The starting design was a nanobody modelled against a stress-response A/B barrel domain-containing protein. The structures described here are models, and whether a change raised, lowered or preserved binding was judged by computation, not experiment.

Target sequence: MSANLSASLRHVVLFAFKDAAGADEIDAIASDFATLKNAIPAVAGFEWGTNVSPEGLNQGFTHCFTLSFRSVEDRDAYLVHPEHQRFVSTLGGLLEKSLVIDYWAQEE

Starting nanobody sequence: QVQLVETGGGLVQPGGSLRLSCAASGFTSRILFSGWARQVPGKGLEWVSYIKEGGSIYYQDSVKGRFTISRDNAKSTVYLQMNSLKPEDTAVYYCATLSLYEDLPFPTASWGQGTQVTVSS

Here is the predicted structure of the unmutated complex.
């Protein structure tokens, strides 16, 4: 399956959760995040996973979510979308920290 | 939290003009961008125009040359001047901002209530 090169803007989100956050609550967050792909037309691609790196360099981050957008305008539409804002409102109290990087995928 | 109030909608004939205003009030922090989206009947929500913190401006292709966005920081107001209006511009127009607040982990969007623009002969 060929990649959709027109959706080359990446929005990468890393989560580190507080020790008090339960496994069920964390799983619910990951599942809820995944629903945004279908709820928000601007999202062109979505994948996620948990850290399996053996190097110990993840700095407490355990979950990585990667979204793809066709344009800056689609990424900006995602950021203000009511479903994204609803999702964000569920994160309070559970996150220790987050890290977000947006970049244009390099074609090499 | 920022509260947004839109004014300036209405009924106009094709080729006419309208000026939308969006006044922001309440607690403000760092505004990353602000502007206008519209809900076209039978279609989803789409950006019309917005201004980013650094001053760069976006216009949807279908409105370039006809619509002009501006802001007056002293009045905390964003304007959308809509000229050469077409029936296809008929929609509910919403003002939106994306802001950073010190006590929240992610930028928060604020939306106005919407103002109806109808372009019909």
């Amino acid at each position: 399956m060929s990649a959709n090169l027109s959706a080359s803007l990446r929005h990468v989100v890393l989560f580190a959760f507080k020790d008090a956050a339960g496994a069920d609550e964390i799983d619910a967050i990951a599942s809820d995040f995944a629903t945004l792909k279908n709820a928000i037309p601007a999202v062109a691609g979505f994948e996620w996973g948990t850290n399996v790196s053996p190097e110990g360099l993840n700095q407490g981050f355990t979950h990585c979510f990667t979204l793809s957008f066709r344009s800056v305008e689609d990424r900006d539409a995602y950021l203000v979308h009511p479903e994204h804002q609803r999702f964000v409102s569920t994160l309070g109290g559970l996150l220790e920290k987050s890290l977000v990087i947006d970049y244009w995928a390099q074609e090499e | 939290q920022v509260q947004l109030v839109e004014t300036g909608g209405g009924l106009v004939q094709p080729g006419g003009s309208l000026r939308l205003s969006c006044a922001a009030s309440g607690f403000t922090s760092r505004i990353l961008f602000s502007g206008w989206a519209r809900q076209v009947p039978g279609k989803g929500l789409e950006w019309v125009s917005y201004i980013k913190e650094g001053g760069s401006i976006y216009y949807q292709d279908s409105v370039k040359g006809r619509f002009t966005i501006s802001r007056d920081n002293a009045k905390s107001t964003v304007y959308l001047q809509m000229n050469s209006l077409k029936p296809e511009d008929t929609a509910v127009y919403y003002c939106a901002t994306l802001s950073l607040y010190e006590d929240l982990p992610f930028p928060t969007a604020s939306w106005g209530q919407g103002t109806q623009v109808t372009v019909s002969s």

Residues are numbered sequentially along each chain, not by an antibody scheme. The nanobody sat mainly against a helical face of the target. Its Phe33, Tyr50 and Lys52 gathered around the target's Asp76, with Tyr58 beside Glu73. The target's Val80 was surrounded by Phe33, Leu98, Ala109 and the framework residues Trp47 and Trp111. Further along, Phe106 in CDR3 reached a largely nonpolar patch between a helix and the strands. Each variant was compared with the working design, meaning the best one so far.

The first variant put valine in place of Phe33, which lay against the target's Asp76 and Val80, and lysine in place of Tyr50, which hydrogen-bonded to Asp76. The pair was predicted to be strongly deleterious, and no reliable binding pose emerged. Lysine might have complemented the aspartate, but removing two neighbouring rings probably cost too much contact surface.

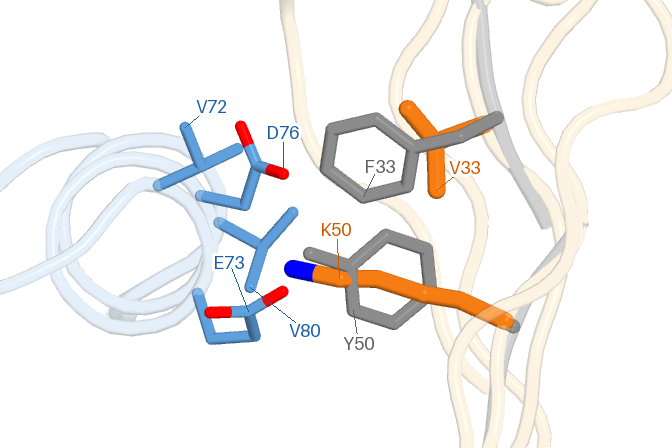
Lys50 and Val33 overlaid on the earlier pose near Glu73, Asp76 and Val80, with old side chains gray, new ones orange and target residues blue. Dashes in these pictures mark polar contacts in a single prediction; the text goes by what most predictions agree on, which may be fewer bonds.

Next came tyrosine in place of Phe33 and isoleucine in place of Phe106, whose ring touched the target's Phe15, Val88, Leu91, Leu95 and Ser98. The prediction was deleterious. Tyr33 gained a hydrogen bond to Asp76 but let go of Val80, while Ile106 no longer reached Leu95 or Ser98. The binder's Pro105 picked up those residues, apparently without making up for the lost packing.

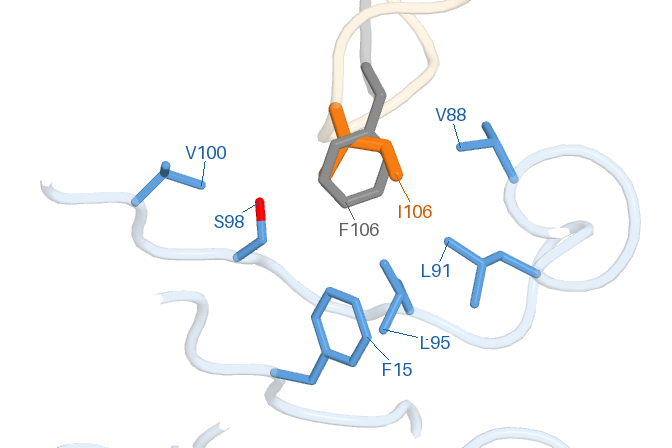
Isoleucine replacing Phe106, beside the target's Phe15, Val88, Leu91, Leu95 and Ser98.

Glycine in place of Phe33 was combined with phenylalanine in place of Tyr58, the CDR2 residue resting on the target's Glu73. This was predicted to be highly deleterious, leaving the model unable to place the nanobody with confidence. Glycine removes the whole side chain over Asp76 and Val80, so it is a likelier cause than the loss of a hydroxyl at 58.

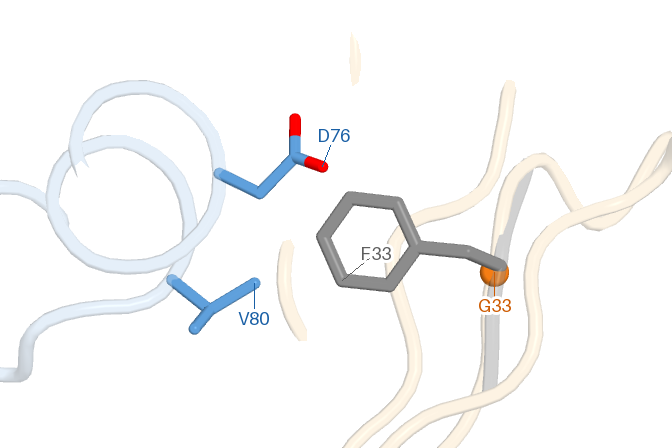
Glycine replacing Phe33, with the target's Asp76 and Val80.

Lysine then went in place of Leu98, a CDR3 residue nestled against the target's Leu79 and Val80. Alone, this swap was predicted to be strongly deleterious, and no dependable pose remained. A charged amine must shed water to sit among nonpolar side chains, and neither neighbour could offer it a compensating partner.

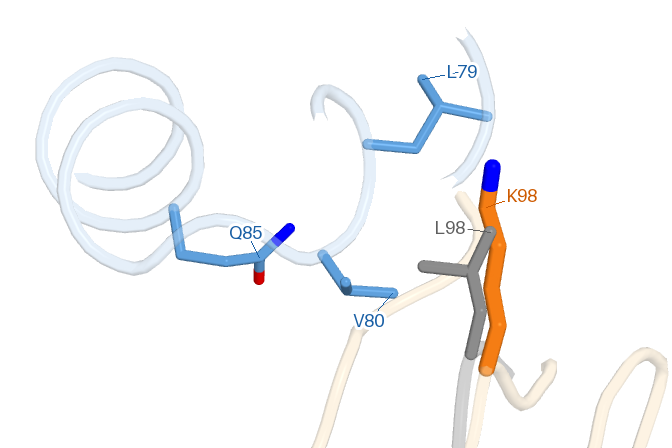
Lysine replacing Leu98, overlaid on the earlier pose near Leu79, Val80 and Gln85.

Another variant had isoleucine in place of Arg30, a CDR1 residue with no lasting target contact, and tyrosine in place of Phe106 in the nonpolar patch. The predicted effect was severely deleterious, with no convincing complex. The added hydroxyl may suit that patch poorly, though an effect of Ile30 on its own loop cannot be excluded.

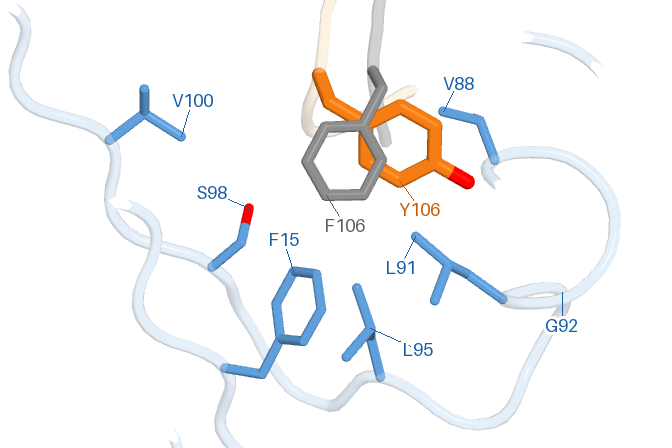
Tyrosine replacing Phe106, among the target's Phe15, Val88, Leu91, Leu95 and Ser98.

Valine in place of Tyr50, the hydrogen-bond partner of Asp76, came with isoleucine in place of Pro107, whose backbone hydrogen-bonded to the target's Gln85. Together they were predicted to be deleterious. Val50 made no persistent contact, Ile107 lay against Leu79 instead, and the binder's Phe106 lost Phe15, Leu95 and Ser98. Proline restricts the backbone, so replacing it may have displaced the neighbouring ring.

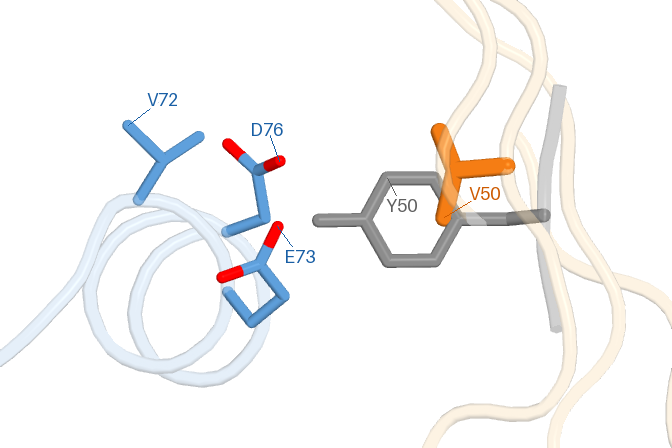
Valine replacing Tyr50, near the target's Val72, Glu73 and Asp76.

The next swaps were both in CDR3: lysine in place of Pro105, which grazed the target's Ser98, and tyrosine in place of Ala109, which touched Val80 and made a backbone hydrogen bond to Gln85. This variant was predicted to be strongly deleterious and could not be reliably positioned. A rigid ring may not fit at 109, or the loop may have needed its proline.

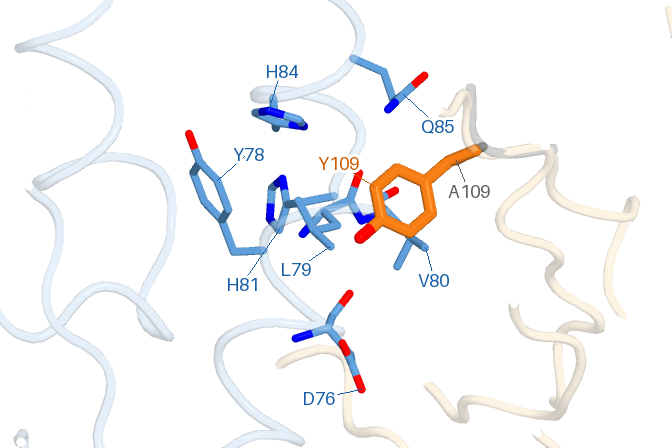
Tyrosine replacing Ala109, overlaid on the earlier pose near Leu79, Val80, His84 and Gln85.

Glutamate in place of Tyr58, next to the target's Glu73, was paired with phenylalanine in place of Leu98, next to Leu79 and Val80. The computed result was very deleterious, again without a trustworthy pose. Glu58 would face a like charge and Phe98 could crowd its neighbours, so either might be responsible.

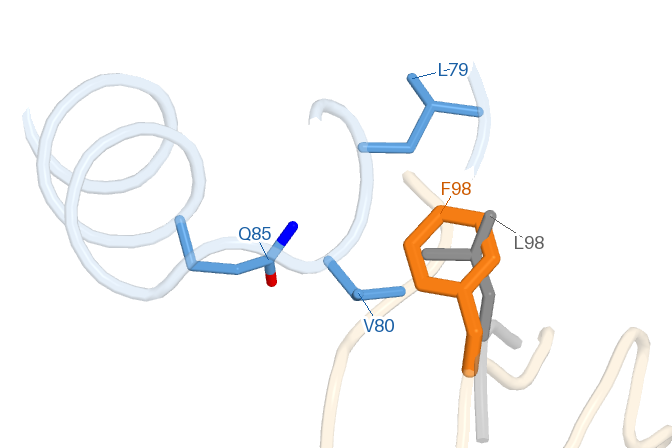
Phenylalanine replacing Leu98, with the target's Leu79, Val80 and Gln85.

Methionine in place of Ala109 changed only that contact with Val80 and Gln85. It was predicted to be neutral and was not carried forward. Met109 kept the packing and the backbone hydrogen bond, while nearby contacts traded off: the binder's Phe33 gained Leu79, but Tyr50 lost its hydrogen bond to Asp76. The site seems to accept a longer, flexible side chain without rewarding it.

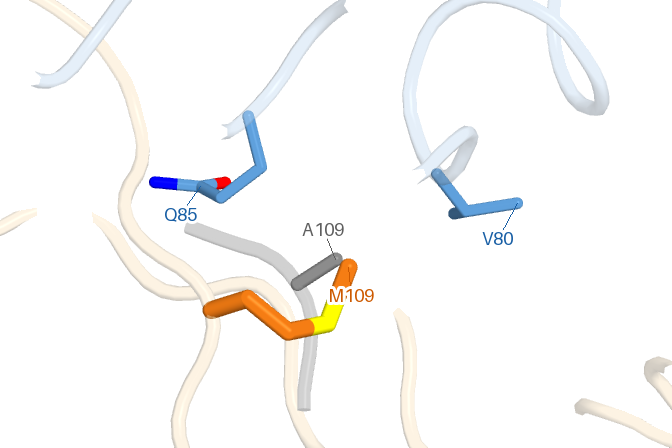
Methionine replacing Ala109, beside the target's Val80 and Gln85.

In CDR2, asparagine in place of Tyr50, over Asp76, was joined by phenylalanine in place of Tyr58, over Glu73. The combination was predicted to be beneficial and became the working design. Asn50 only brushed Asp76, Phe58 stayed on Glu73, and the binder's Trp47 now reached Glu73 too. Its Lys52 was also no longer close to the target's positively charged Arg75. Less bulk may have let this edge settle better, though neither swap can take the credit alone.

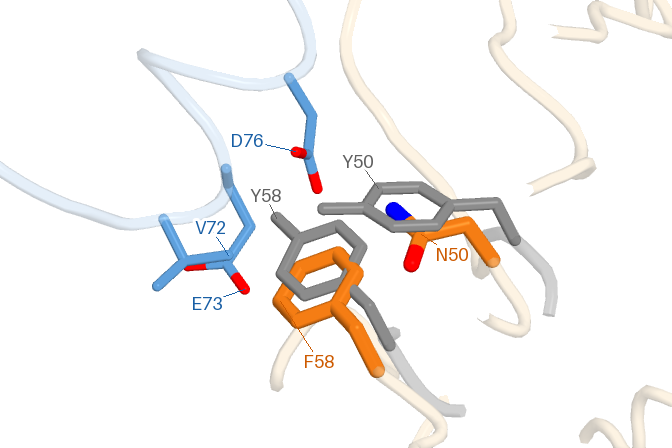
Asparagine replacing Tyr50 and phenylalanine replacing Tyr58, near Val72, Glu73 and Asp76.

From there, tyrosine went in place of both Phe58, on Glu73, and Phe106, in the nonpolar patch. These added hydroxyls were predicted to be deleterious. Tyr58 still touched Glu73, but Tyr106 retained only Val88. As with the earlier tyrosine at 106, the likely problem was a polar tip in nonpolar surroundings.

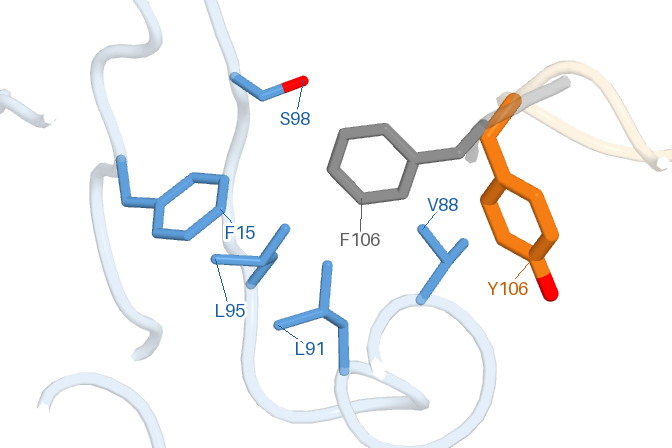
Tyrosine replacing Phe106, with the target's Phe15, Val88, Leu91, Leu95 and Ser98.

Methionine in place of Leu98, which touched Leu79 and Val80, accompanied valine in place of Pro107, which in this working design had no regular target contact. The outcome was predicted to be deleterious. Met98 held only Leu79 and Val107 skimmed Val88, while the binder's Phe33 lost Val80 and Phe106 lost Phe15 and Ser98. New contacts from Pro105 suggest that CDR3 had shifted, as it seemed to when Pro107 was replaced before.

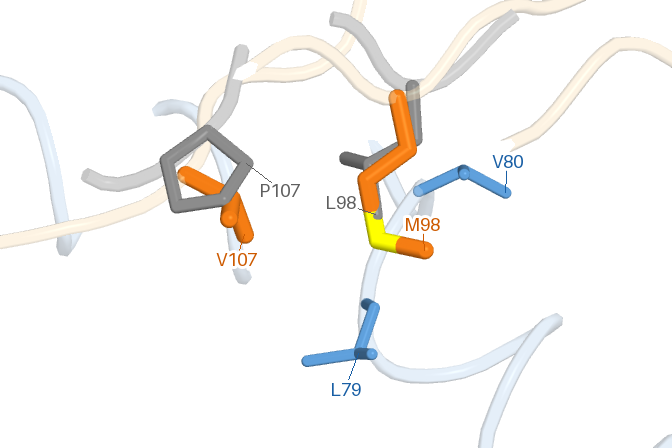
Methionine replacing Leu98 and valine replacing Pro107, with the target's Leu79 and Val80.

Tyrosine in place of Phe33, over Asp76 and Val80, returned alongside aspartate in place of Gly54, a CDR2 residue that did not engage the target. This pairing was also predicted to be deleterious. Tyr33 kept its packing and hydrogen-bonded to the backbone of Asp76, Asp54 stayed out of contact, and the binder's Trp47 lost a hydrogen bond to the backbone of Glu73. The contacts do not clearly explain the result.

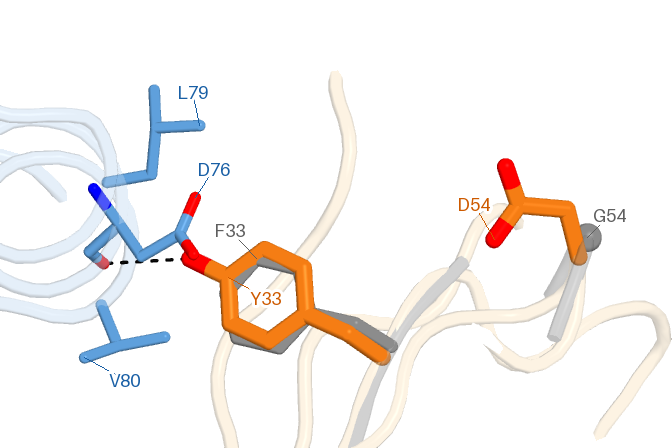
Tyrosine replacing Phe33 and aspartate replacing Gly54, with the target's Asp76, Leu79 and Val80.

The following variant carried valine in place of Ser29, a CDR1 residue without a stable target contact, and arginine in place of Thr108, which lightly touched the target's Gln85. The prediction was beneficial, and both swaps entered the working design. Val29 remained out of contact, whereas Arg108 lay against Val88. Arginine's long hydrocarbon stem can cover a nonpolar surface while its charge stays in water, a plausible explanation, although Val29 may have helped indirectly.

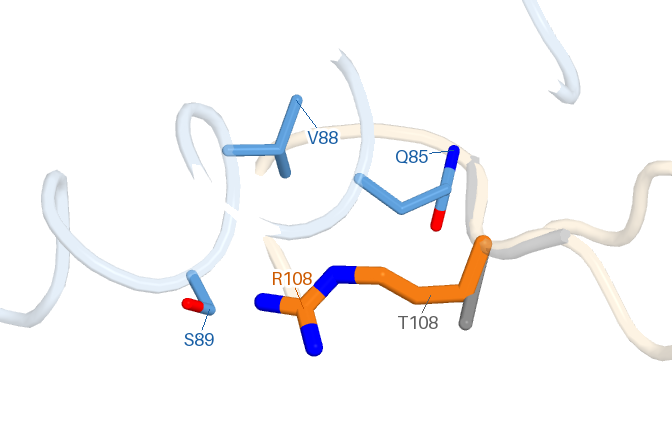
Arginine replacing Thr108, near the target's Gln85, Val88 and Ser89.

Valine was then tried in place of Asn50, which only brushed Asp76. This single swap was predicted to be beneficial and was kept. Val50 touched Asp76 just as lightly, and the binder's Lys52 again lay near Arg75, so the contacts do not account for the gain. Valine favors strands and may sit better among the nanobody's own aromatic residues. The result also pointed suspicion at Ile107 in the earlier variant containing Val50.

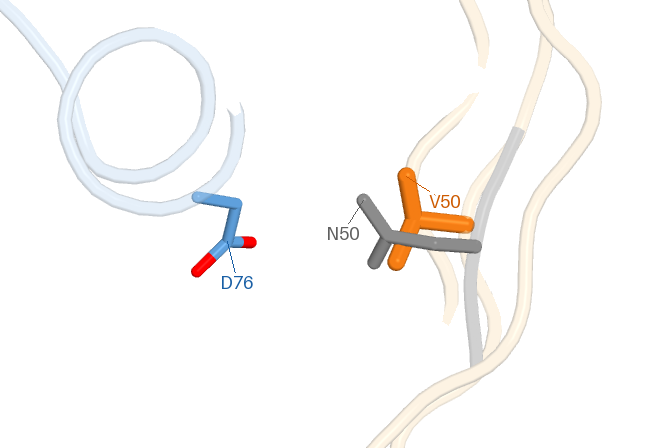
Valine replacing Asn50, beside the target's Asp76.

Isoleucine in place of Pro107, by now in slight contact with Gln85, was next tested alone. It was predicted to be strongly deleterious, and no credible pose was found. Since the proline touched so little, its value probably lay in shaping the loop that presents Phe106.

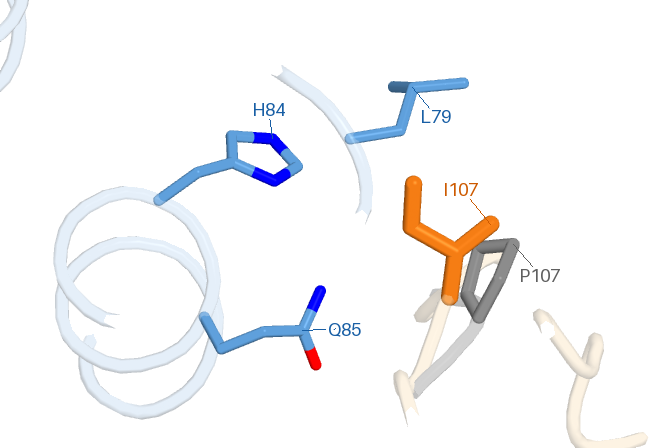
Isoleucine replacing Pro107, near the target's Leu79, His84 and Gln85.

Isoleucine in place of Val50, at the edge of Asp76, was combined with arginine in place of Lys52, which formed a salt bridge with that aspartate. The predicted effect was neutral, so the working design stood. Ile50 grazed Glu73 and Asp76, and Arg52 formed salt bridges with both while remaining near the target's Arg75. An extra ion pair may add little when water and a nearby like charge offset it.

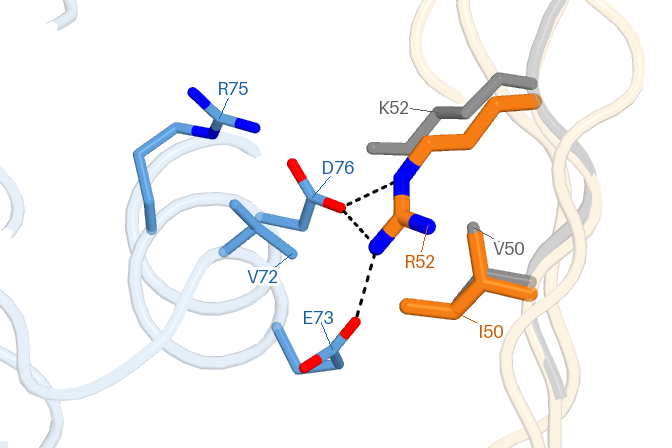
Arginine replacing Lys52 and isoleucine replacing Val50, near Glu73, Arg75 and Asp76.

Leucine in place of Phe58, on Glu73, came with arginine in place of Thr97, a CDR3 residue in marginal contact with the target's Val80. The pair was predicted to be highly deleterious, with no well-defined complex. Leucine gives up a flat ring, and a long charged side chain at the base of CDR3 could disturb the nanobody itself.

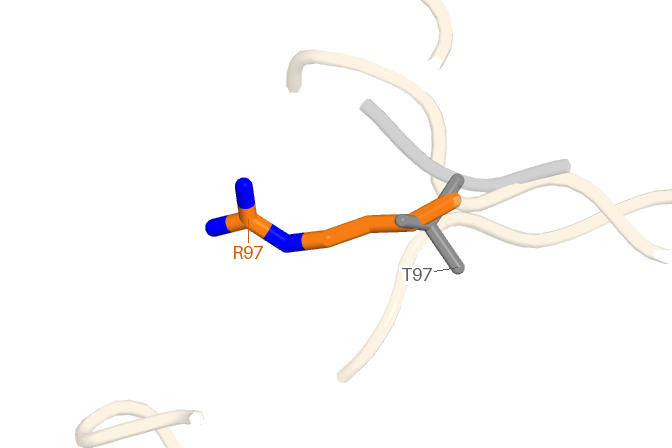
Arginine replacing Thr97, overlaid on the earlier pose, with no target residue close enough to be drawn.

Tryptophan in place of Phe33, over Asp76 and Val80, was paired with tyrosine in place of Phe58, on Glu73. This was predicted to be strongly deleterious. Both new rings kept the old contacts, but the binder's Trp47 lost its packing against Glu73 and Asp76 and its hydrogen bond to the Glu73 backbone. The extra bulk may have pried that framework residue away.

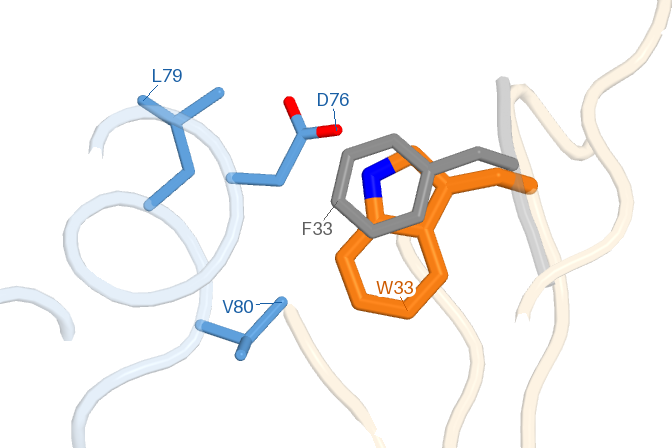
Tryptophan replacing Phe33, with the target's Asp76, Leu79 and Val80.

The best design overall therefore carried valine in place of Ser29, valine in place of Tyr50, phenylalanine in place of Tyr58 and arginine in place of Thr108. It was predicted to bind far better than the start, with a confidently modelled interface.

Final nanobody sequence: QVQLVETGGGLVQPGGSLRLSCAASGFTVRILFSGWARQVPGKGLEWVSVIKEGGSIFYQDSVKGRFTISRDNAKSTVYLQMNSLKPEDTAVYYCATLSLYEDLPFPRASWGQGTQVTVSS

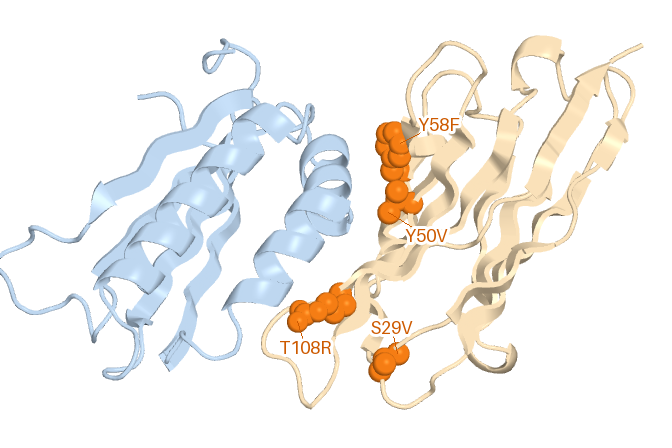
The final complex, with the target pale blue, the nanobody pale orange and side chains that differ from the start as orange spheres.

The predictions favor a binder that encloses the target's Val80 with nonpolar side chains, here Phe33, Trp47, Leu98, Ala109 and Trp111, supported by hydrogen bonds from Trp111 to the Val80 backbone and from the Ala109 backbone to Gln85. They favor phenylalanine at 106 against Val88, Leu91, Leu95 and Ser98, with Pro107 beside it. At the acidic end, they favor a positive residue at 52 for Asp76, phenylalanine at 58 on Glu73 and a compact nonpolar residue at 50. Arg108 and Val29 were favored as a pair, though neither was among the final model's main contacts.

The clearest things to avoid are lysine at 98 and loss of Pro107. Every variant that replaced Phe33 or Phe106 also fared worse in the predictions, though always alongside another swap. On this target, new hydrogen bonds or salt bridges were no guarantee of a predicted gain, and the favored designs kept their nonpolar core and CDR3 shape while adjusting the edges.